# Redesigning a nanobody against a Bacillaceae transcriptional regulator

The target, a transcriptional regulator from Bacillaceae (possibly one domain of it): MNILICSLLKGYIIRRKLRERIIMLKSKIKIRLAELDMKQQDLAEELGVTKQSLNAWVNGRSIPTLEMAFKIAVKLDCTVDDLFTYTED

The starting nanobody, numbered sequentially along its chain: QVKLQESGGGLVQPGGSLRLSCASSVPLSSFFLLGWYRQAPGKQRELVAGIGIRGTTRYADSVKGRFTISRDDAKNTVFLQMNSLTTEDTAVYYCNAKERIDGPIQKYWGQGTQVTVSS

Computed backbone of the complex, before any changes:
Amino acid sequence: MNILICSLLKGYIIRRKLRERIIMLKSKIKIRLAELDMKQQDLAEELGVTKQSLNAWVNGRSIPTLEMAFKIAVKLDCTVDDLFTYTED
Amino acid sequence: QVKLQESGGGLVQPGGSLRLSCASSVPLSSFFLLGWYRQAPGKQRELVAGIGIRGTTRYADSVKGRFTISRDDAKNTVFLQMNSLTTEDTAVYYCNAKERIDGPIQKYWGQGTQVTVSS
Repeated sequence: MNILICSLLKGYIIRRKLRERIIMLKSKIKIRLAELDMKQQDLAEELGVTKQSLNAWVNGRSIPTLEMAFKIAVKLDCTVDDLFTYTED
Repeated sequence: QVKLQESGGGLVQPGGSLRLSCASSVPLSSFFLLGWYRQAPGKQRELVAGIGIRGTTRYADSVKGRFTISRDDAKNTVFLQMNSLTTEDTAVYYCNAKERIDGPIQKYWGQGTQVTVSS
């Protein structure tokens, strides 16, 4: 059972087909860190962010801003597309 | 068949400099990560420096400001410039390259070159 989290609109009929899935973005940051033999805590330090914020991005519990996504990609020697995969179903 | 060959090691006095070279049998663009590791007697192998295909470098804290990794893609060669050497830098230095082939990461190691810092 998918729960649609939306504070603005509770219409169950209008949005089921297009908005059943909330999380369509998968993070590959953890995989990239492993490829580089880089610790997650070192990345947080280099970015100047908290360990909690980075952990949330790595595990998909939240999404970084677009600017932060590009900063992460630069630090990891890759592109934003290398770090995030969008899937539509 | 990928081959990595290190050179440039040797004996040097404290405060001295050495430049290590790692020649690759294939273009460096084949690798997403190139680097230097070292292993001193009785210690675990540790990363010294790495350089990515887009040019991003990383260094161990113990060598920051003293060592510089670089790459020359035209010569298929990776370099490690080592300045202000101390006895704690004495180790066998290994060139490493990582390649992605249809999913799994392939890692290649050179044979190593000895660096000895002694009075």

Nothing here is measured in the laboratory: all structures and all effects on binding are a model's predictions.

## Candidate 1: Ile53→His and Arg54→Glu

The binder receives Ile53→His and Arg54→Glu in CDR2, and the predicted effect relative to the starting design is strongly negative. Both original residues hydrogen-bond through their backbones to the target's Asp77, and Arg54 also rests against target Asp77 and Cys78. With the substitutions, the model finds no reliable binding arrangement.

A glutamate this close to an aspartate could be repelled, although the histidine may contribute too. The starting design remains the best so far.

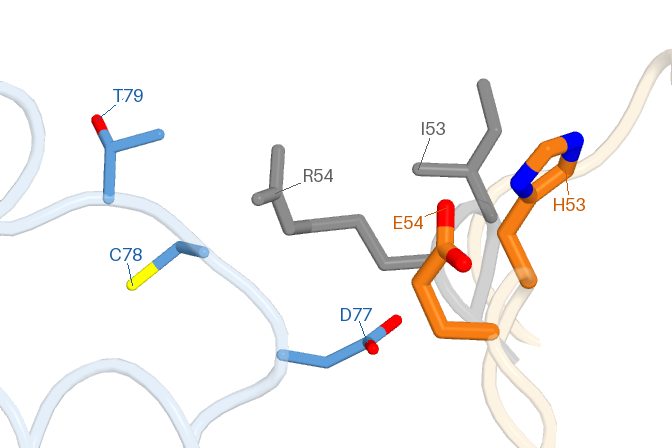
Arg54→Glu and Ile53→His near target Asp77, Cys78 and Thr79, with old side chains in gray, new ones in orange and target residues in blue. Dashes in these pictures mark polar contacts in a single prediction; only those that persist from model to model count as bonds in the text.

## Candidate 2: Phe32→Asp

Phe32→Asp, in the binder's CDR1, has a negative predicted effect. The phenylalanine ring lies against the target's Glu35, whereas the aspartate variant cannot be placed on the target with confidence. The substitution removes a broad nonpolar surface and puts one acid beside another, and either change could explain the result. Phe32 stays.

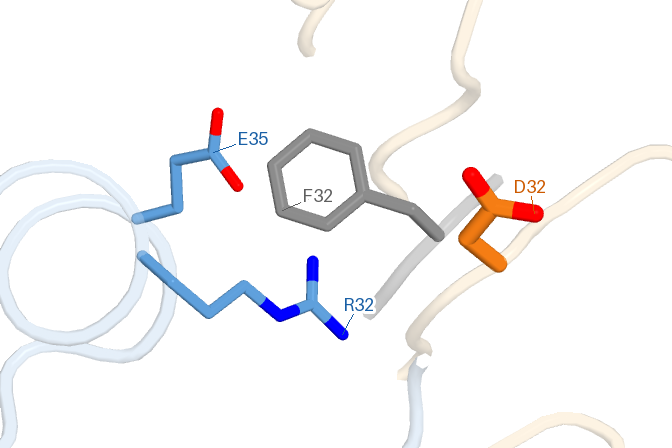
Phe32→Asp on the binder, with the target's Arg32 and Glu35.

## Candidate 3: Arg58→Trp

For Arg58→Trp in CDR2, the predicted effect is positive. The arginine touches only the target's Met38. Tryptophan spreads across target Leu36, Met38, Leu76 and Asp77 and hydrogen-bonds to the backbone of Lys75. In the binder's framework, Lys64 gains a salt bridge to target Glu46, while Asp61 comes near the similarly charged target Asp42.

The leucines and methionine offer a hydrophobic patch, which probably suits an aromatic ring better than a charged side chain. This candidate becomes the best design so far.

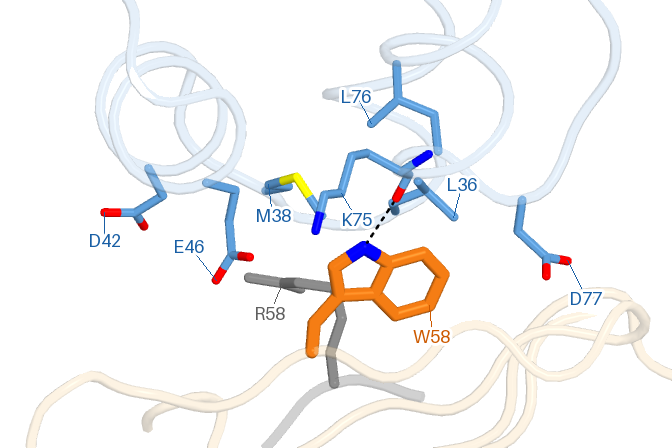
Arg58→Trp with target Leu36, Met38, Asp42, Glu46, Lys75, Leu76 and Asp77.

## Candidate 4: Gly52→Pro and Thr56→Ile

Combining Gly52→Pro and Thr56→Ile in CDR2 gives a large negative predicted effect. The binder's Gly52 only grazes target Asp77, but Thr56 is closely engaged. It hydrogen-bonds to the backbone of target Val74, bonds to Asp77 through both side chain and backbone, and nestles against Lys75 and Asp77. No dependable complex emerges for the variant.

Isoleucine lacks threonine's hydroxyl, and proline restricts the backbone, so either could disturb this loop. Neither is kept.

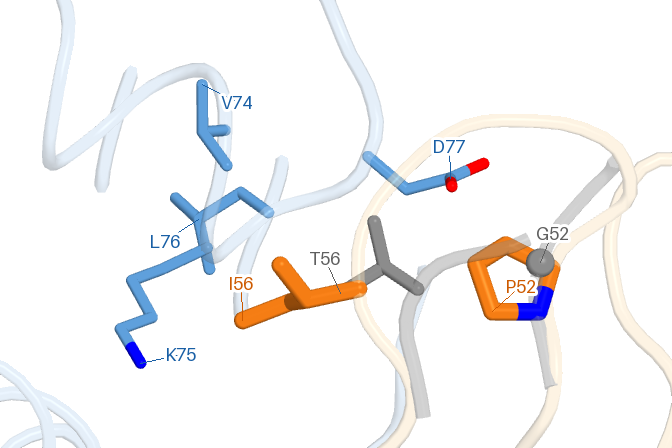
Thr56→Ile and Gly52→Pro, overlaid on the earlier design's pose, beside target Val74, Lys75, Leu76 and Asp77.

## Candidate 5: Thr56→Gly

When Thr56→Gly is made alone, the predicted effect is negative. Glycine preserves the backbone hydrogen bond to target Asp77, but the side-chain bonds to Val74 and Asp77 disappear, along with the close fit against Lys75 and Asp77. This suggests that the threonine side chain itself matters, and the binder retains it.

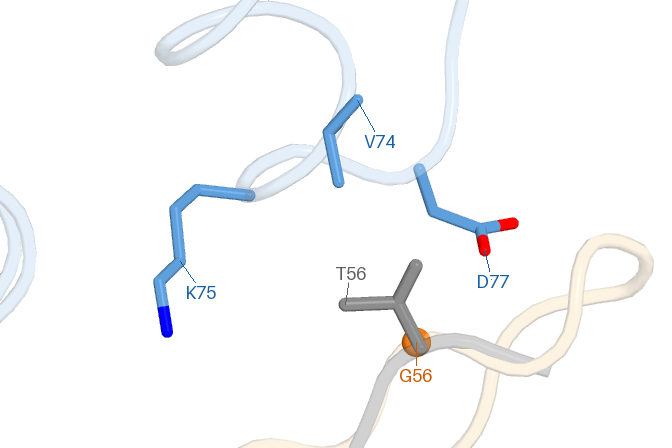
Thr56→Gly next to target Val74, Lys75 and Asp77.

## Candidate 6: Arg54→Phe

The predicted effect of Arg54→Phe in CDR2 is negative. Like arginine, phenylalanine makes a backbone hydrogen bond to target Asp77 and lies against Asp77 and Cys78, so the contacts do not explain the difference.

One possibility is that a positive charge helps near this acidic surface even without a salt bridge. That would also fit the result for the earlier pair containing Arg54→Glu. Arg54 stays.

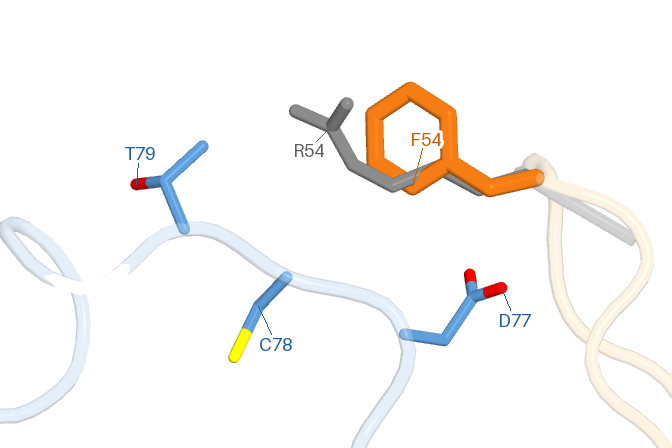
Arg54→Phe alongside target Asp77, Cys78 and Thr79.

## Candidate 7: Thr56→Arg

With Thr56→Arg, the predicted effect is strongly negative. Threonine is hydrogen-bonded to target Val74 and Asp77, while the arginine variant has no well-defined position on the target.

A positive charge might seem a natural partner for an aspartate, but arginine is probably too long to reproduce the geometry of a small hydroxyl group. Together with the glycine result, this points to a need for both the right size and the right polar group. The substitution is dropped.

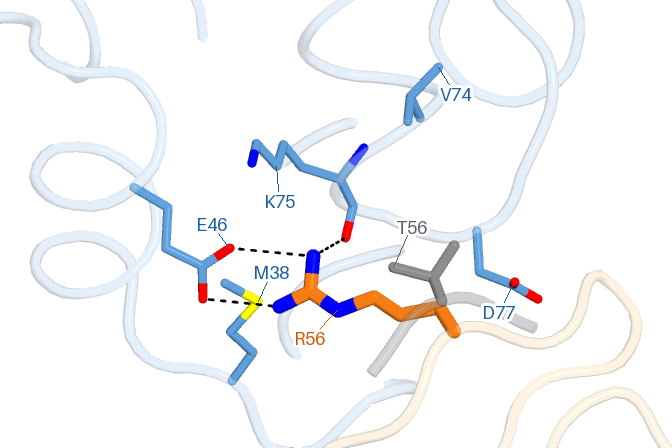
Thr56→Arg with target Met38, Glu46, Val74, Lys75 and Asp77.

## Candidate 8: Trp58→Phe and Ile101→Leu

Trp58→Phe in CDR2 and Ile101→Leu in CDR3 together have a positive predicted effect. Phenylalanine still covers target Leu36 and Met38, but gives up tryptophan's contacts with Leu76 and Asp77 and its bond to the Lys75 backbone. Neither isoleucine nor leucine at binder position 101 touches the target consistently.

The contacts do not account for the gain, and it cannot be assigned to either substitution. They do suggest that target Leu36 and Met38 are the core of the hydrophobic patch. Both substitutions enter the best design so far.

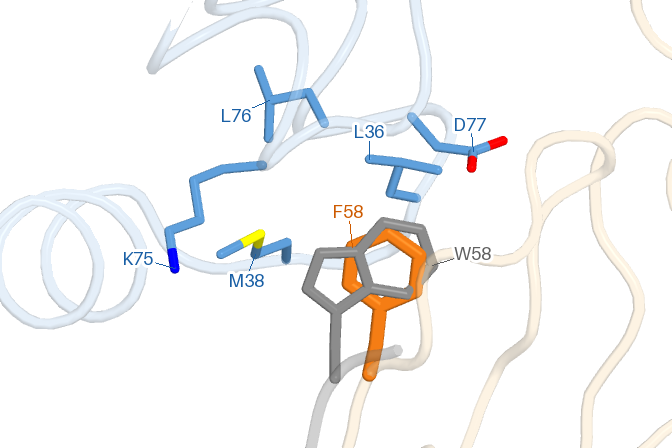
Trp58→Phe among target Leu36, Met38, Lys75, Leu76 and Asp77.

## Candidate 9: Phe32→Tyr

Phe32→Tyr adds a hydroxyl to the CDR1 ring, and its predicted effect is negative. Tyrosine stays against target Glu35 and gains a hydrogen bond to that residue's backbone. Meanwhile, the binder's Lys98 loses its own bond to the same backbone.

The new bond may simply displace an existing one, which is why a substitution should be judged together with its neighbours. Phe32 is retained.

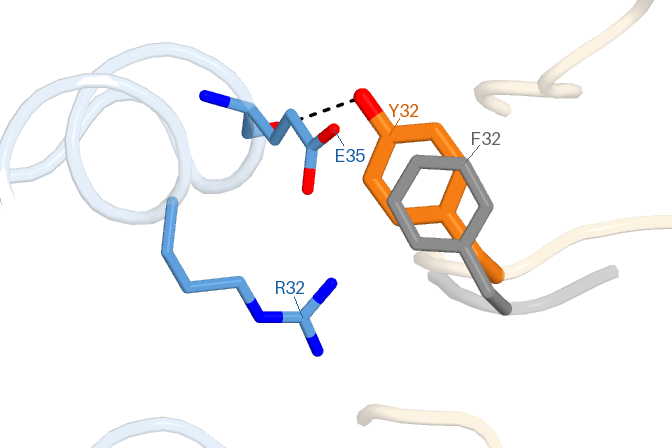
The binder's Phe32→Tyr beside the target's Arg32 and Glu35.

## Candidate 10: Gly55→Leu

Gly55→Leu in CDR2 is roughly neutral in its predicted effect. Both residues hydrogen-bond to target Asp77 through the backbone, and the leucine side chain adds no contact. The position appears to have room for a larger residue without rewarding it. The best design so far keeps Gly55.

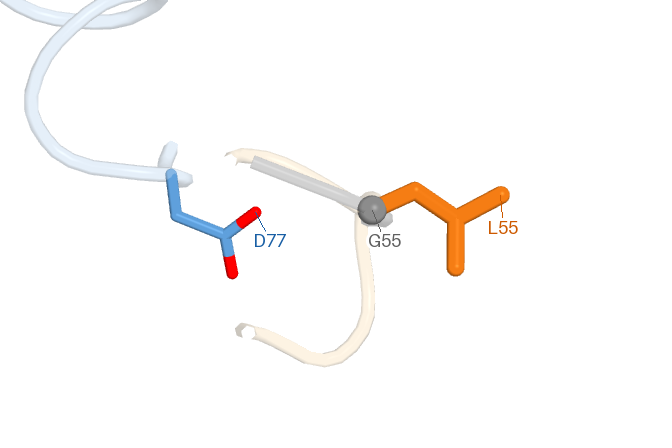
Gly55→Leu near target Asp77.

## Candidate 11: Ile53→Ala, Gly55→Phe and Phe58→Trp

This candidate combines Ile53→Ala, Gly55→Phe and Phe58→Trp, with essentially no predicted effect overall. Binder positions 53 and 55 keep their backbone bonds to target Asp77 despite very different side chains. Tryptophan again reaches beyond target Leu36 and Met38 to Leu76, Asp77 and the Lys75 backbone.

Backbone contacts can survive side-chain changes, which may explain the tolerance at 53 and 55, though opposing effects could also cancel. None of these substitutions is carried forward from this candidate.

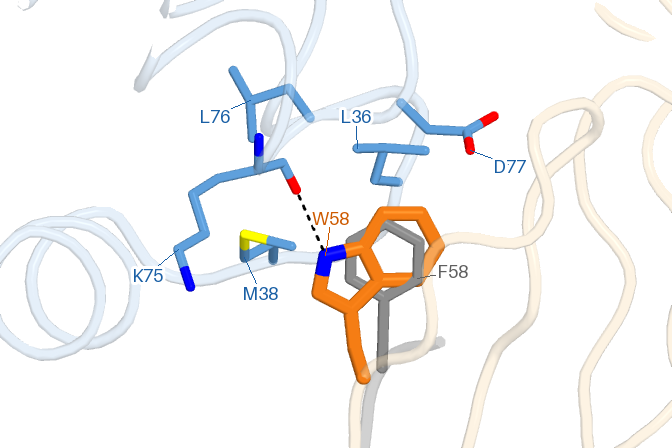
Phe58→Trp with target Leu36, Met38, Lys75, Leu76 and Asp77.

## Candidate 12: Gly52→His and Ile105→Lys

A strongly negative predicted effect follows from Gly52→His in CDR2 and Ile105→Lys in CDR3. Beforehand, Gly52 lightly brushes target Asp77 and Ile105 leans on target Glu35. Afterwards, the model cannot settle on a complex.

A glycine with little contact can still matter, because it leaves space and permits unusual backbone angles. Histidine may crowd the loop, but the lysine could also be responsible. Both are discarded.

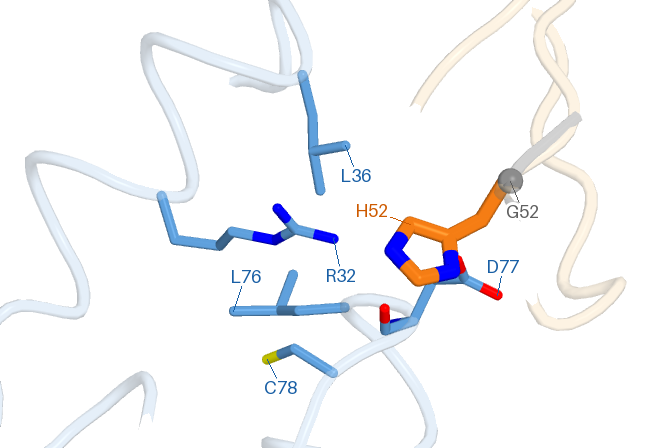
Gly52→His, superimposed on the earlier design's pose, with target Arg32, Leu36, Leu76, Asp77 and Cys78.

## Candidate 13: Leu33→Ala, Phe58→Trp and Glu99→Gln

Leu33→Ala in CDR1, Phe58→Trp in CDR2 and Glu99→Gln in CDR3 produce a positive predicted effect. Leu33 sits against target Leu36, which the shorter alanine scarcely reaches. Trp58 covers target Leu36 and Met38 as phenylalanine does, and now also hydrogen-bonds to the Leu36 backbone. Position 99 has no lasting target contact before or after.

Other binder residues gain contacts: Phe32 with target Leu36, Tyr37 with target Asp37, and Thr56 with target Lys75. The smaller residue at 33 may let the surfaces settle closer, and removing a negative charge at 99 may suit the acidic site, but the contributions cannot be separated. This candidate becomes the best design so far.

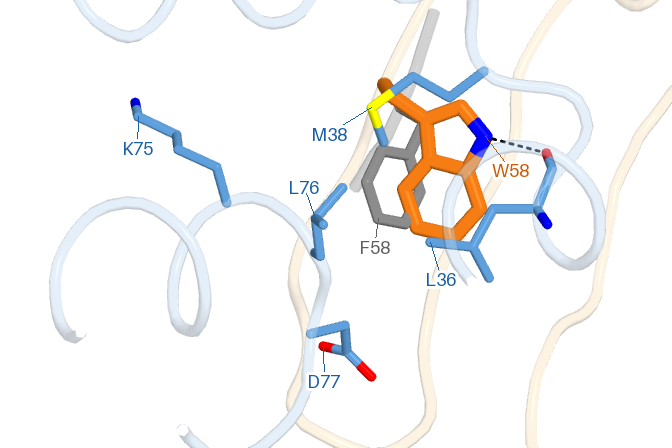
Phe58→Trp shown with target Leu36, Met38, Lys75, Leu76 and Asp77.

## Candidate 14: Ile53→Asp and Arg54→Glu

For Ile53→Asp with Arg54→Glu, the predicted effect is large and negative. The original residues hold target Asp77 through backbone hydrogen bonds, with Arg54 also touching Cys78, and the variant yields no trustworthy placement. Adjacent carboxylates in a loop that cradles an aspartate are likely to repel it. The best design so far is unchanged.

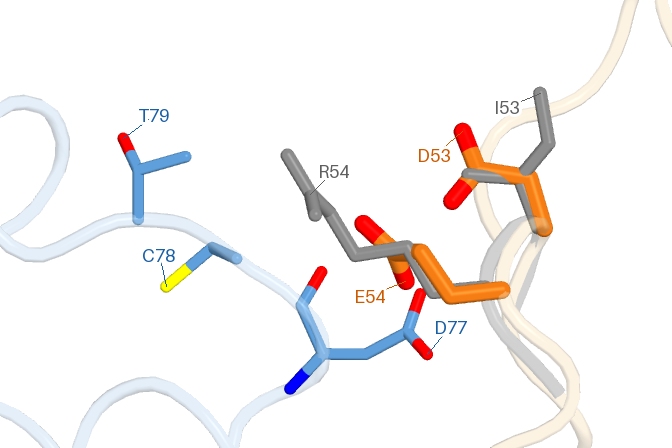
Arg54→Glu and Ile53→Asp, placed on the earlier design's pose, near target Asp77, Cys78 and Thr79.

## Candidate 15: Ile105→Arg

In CDR3, Ile105→Arg has a negative predicted effect. Arginine keeps isoleucine's contact with target Glu35 and adds a salt bridge to it, so the contacts alone do not explain the outcome.

The binder's Arg100 already pairs with that glutamate, and its Lys98 is close by. Another positive charge may not repay the cost of shedding water and immobilizing a long side chain. Ile105 stays.

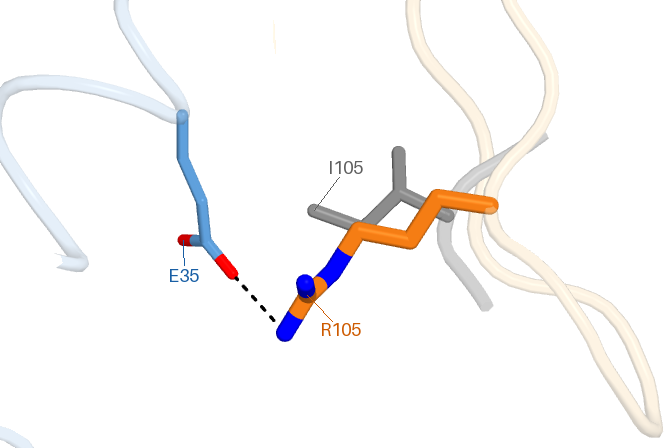
Ile105→Arg beside target Glu35.

## Candidate 16: Phe32→Tyr, Gly52→Ala and Ile105→Pro

Made together, Phe32→Tyr, Gly52→Ala and Ile105→Pro have a strongly negative predicted effect. In the best design so far, Phe32 meets target Glu35 and Leu36, Gly52 skims Asp77, and Ile105 rests on Glu35. The variant's position is too uncertain to assign contacts.

Tyrosine is already unfavorable alone in candidate 9, proline could distort CDR3, and even alanine may be too large at 52. Their shares are unknown, and none is kept.

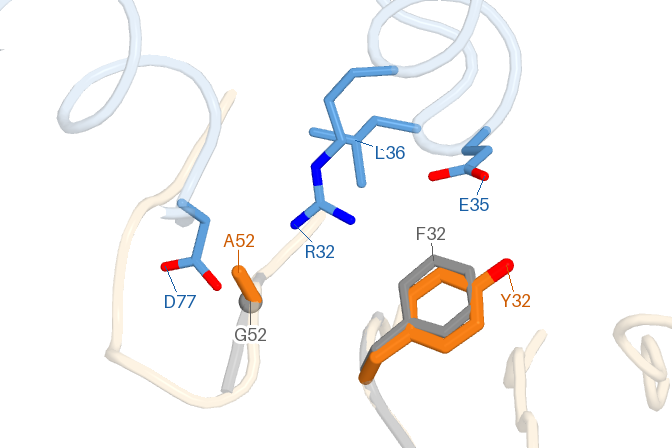
Phe32→Tyr and Gly52→Ala, overlaid on the earlier design's pose, with target Arg32, Glu35, Leu36 and Asp77.

## Candidate 17: Lys98→Ile and Arg100→Lys

The predicted effect of Lys98→Ile and Arg100→Lys, both in CDR3, is strongly negative. Lys98 forms a salt bridge with target Asp37 and lies along Glu35. Arg100 pairs with target Glu35, despite the like charge of target Arg32 nearby. No convincing binding mode remains after the change.

Isoleucine cannot form a salt bridge, and lysine keeps arginine's charge but has less reach and a different hydrogen-bonding geometry. Either could matter, and both original residues stay.

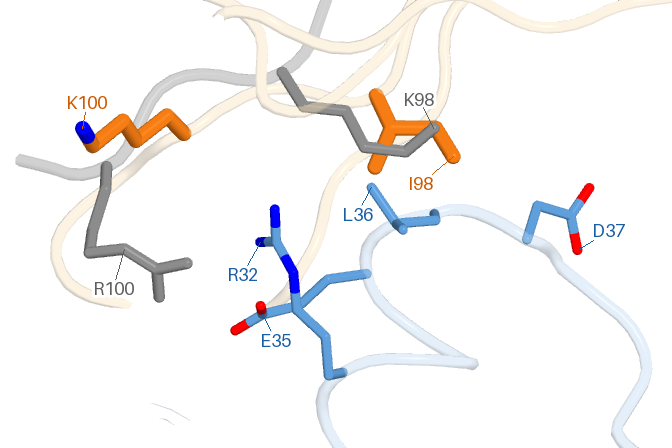
Lys98→Ile and Arg100→Lys with target Arg32, Glu35, Leu36 and Asp37.

## Candidate 18: Phe32→Asn, Arg54→Glu and Arg100→Glu

Phe32→Asn, Arg54→Glu and Arg100→Glu alter every CDR, with a large negative predicted effect. The original residues supply a ring against target Glu35 and Leu36, contacts with Asp77 and Cys78, and a salt bridge to Glu35, respectively. The model cannot position the variant reliably.

Turning arginines into glutamates beside target acids probably replaces attraction with repulsion, and losing the ring may add to the cost. The candidate is set aside.

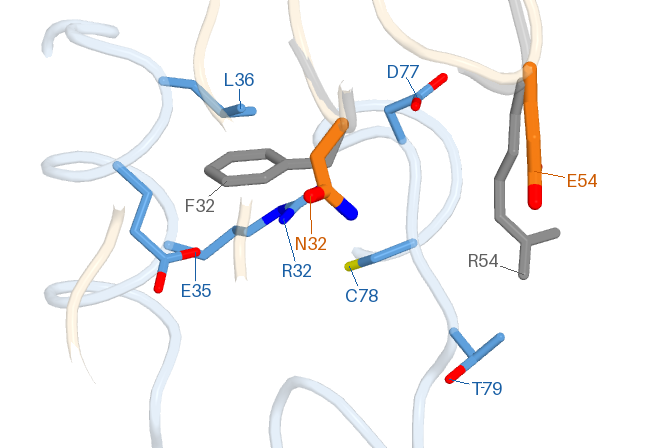
Phe32→Asn and Arg54→Glu, superimposed on the earlier design's pose, with target Arg32, Glu35, Leu36, Asp77, Cys78 and Thr79.

## The final design

The best design overall is candidate 13, which differs from the start by Leu33→Ala, Arg58→Trp, Glu99→Gln and Ile101→Leu. Their combined predicted effect is strongly positive, and the interface is modelled with confidence.

Its sequence: QVKLQESGGGLVQPGGSLRLSCASSVPLSSFFALGWYRQAPGKQRELVAGIGIRGTTWYADSVKGRFTISRDDAKNTVFLQMNSLTTEDTAVYYCNAKQRLDGPIQKYWGQGTQVTVSS

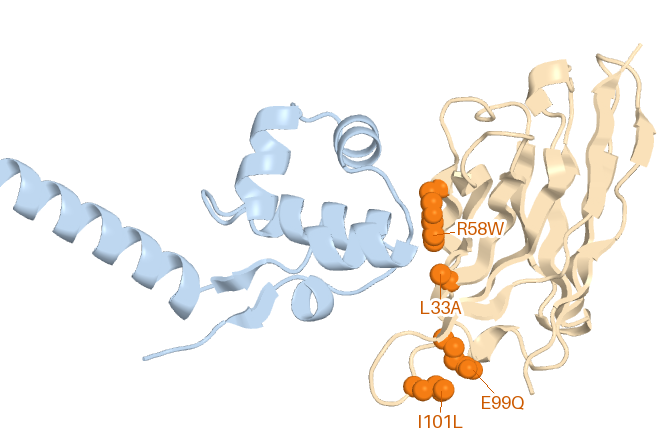
The whole final complex, with the target in pale blue, the binder in pale orange and side chains that differ from the start as orange spheres.

## What this target wants from a binder

The predictions favor a CDR2 loop that holds target Asp77 through the backbone of binder residues 53 to 56. Threonine is preferred at 56, where its hydroxyl also bonds to the target, and arginine at 54. Positions 53 and 55 appear to accept other nonpolar side chains. Glycine is the safest choice at 52, although it is never replaced alone.

Over target Leu36 and Met38, the predictions favor an aromatic residue at binder position 58, either tryptophan or phenylalanine. Around target Glu35 and Asp37, they favor the binder's nonpolar Phe32 and Ile105 together with salt bridges from Lys98 and Arg100. The binder's Tyr37 also hydrogen-bonds to target Asp37, but is never varied. Ala33, Gln99 and Leu101 belong to favorable combinations, with their individual value unresolved.

The changes to avoid, by these predictions, are new acidic residues facing target Glu35 or Asp77, replacement of the binder's Thr56, and polar or charged additions at its positions 32 and 105, even when they create a hydrogen bond or salt bridge.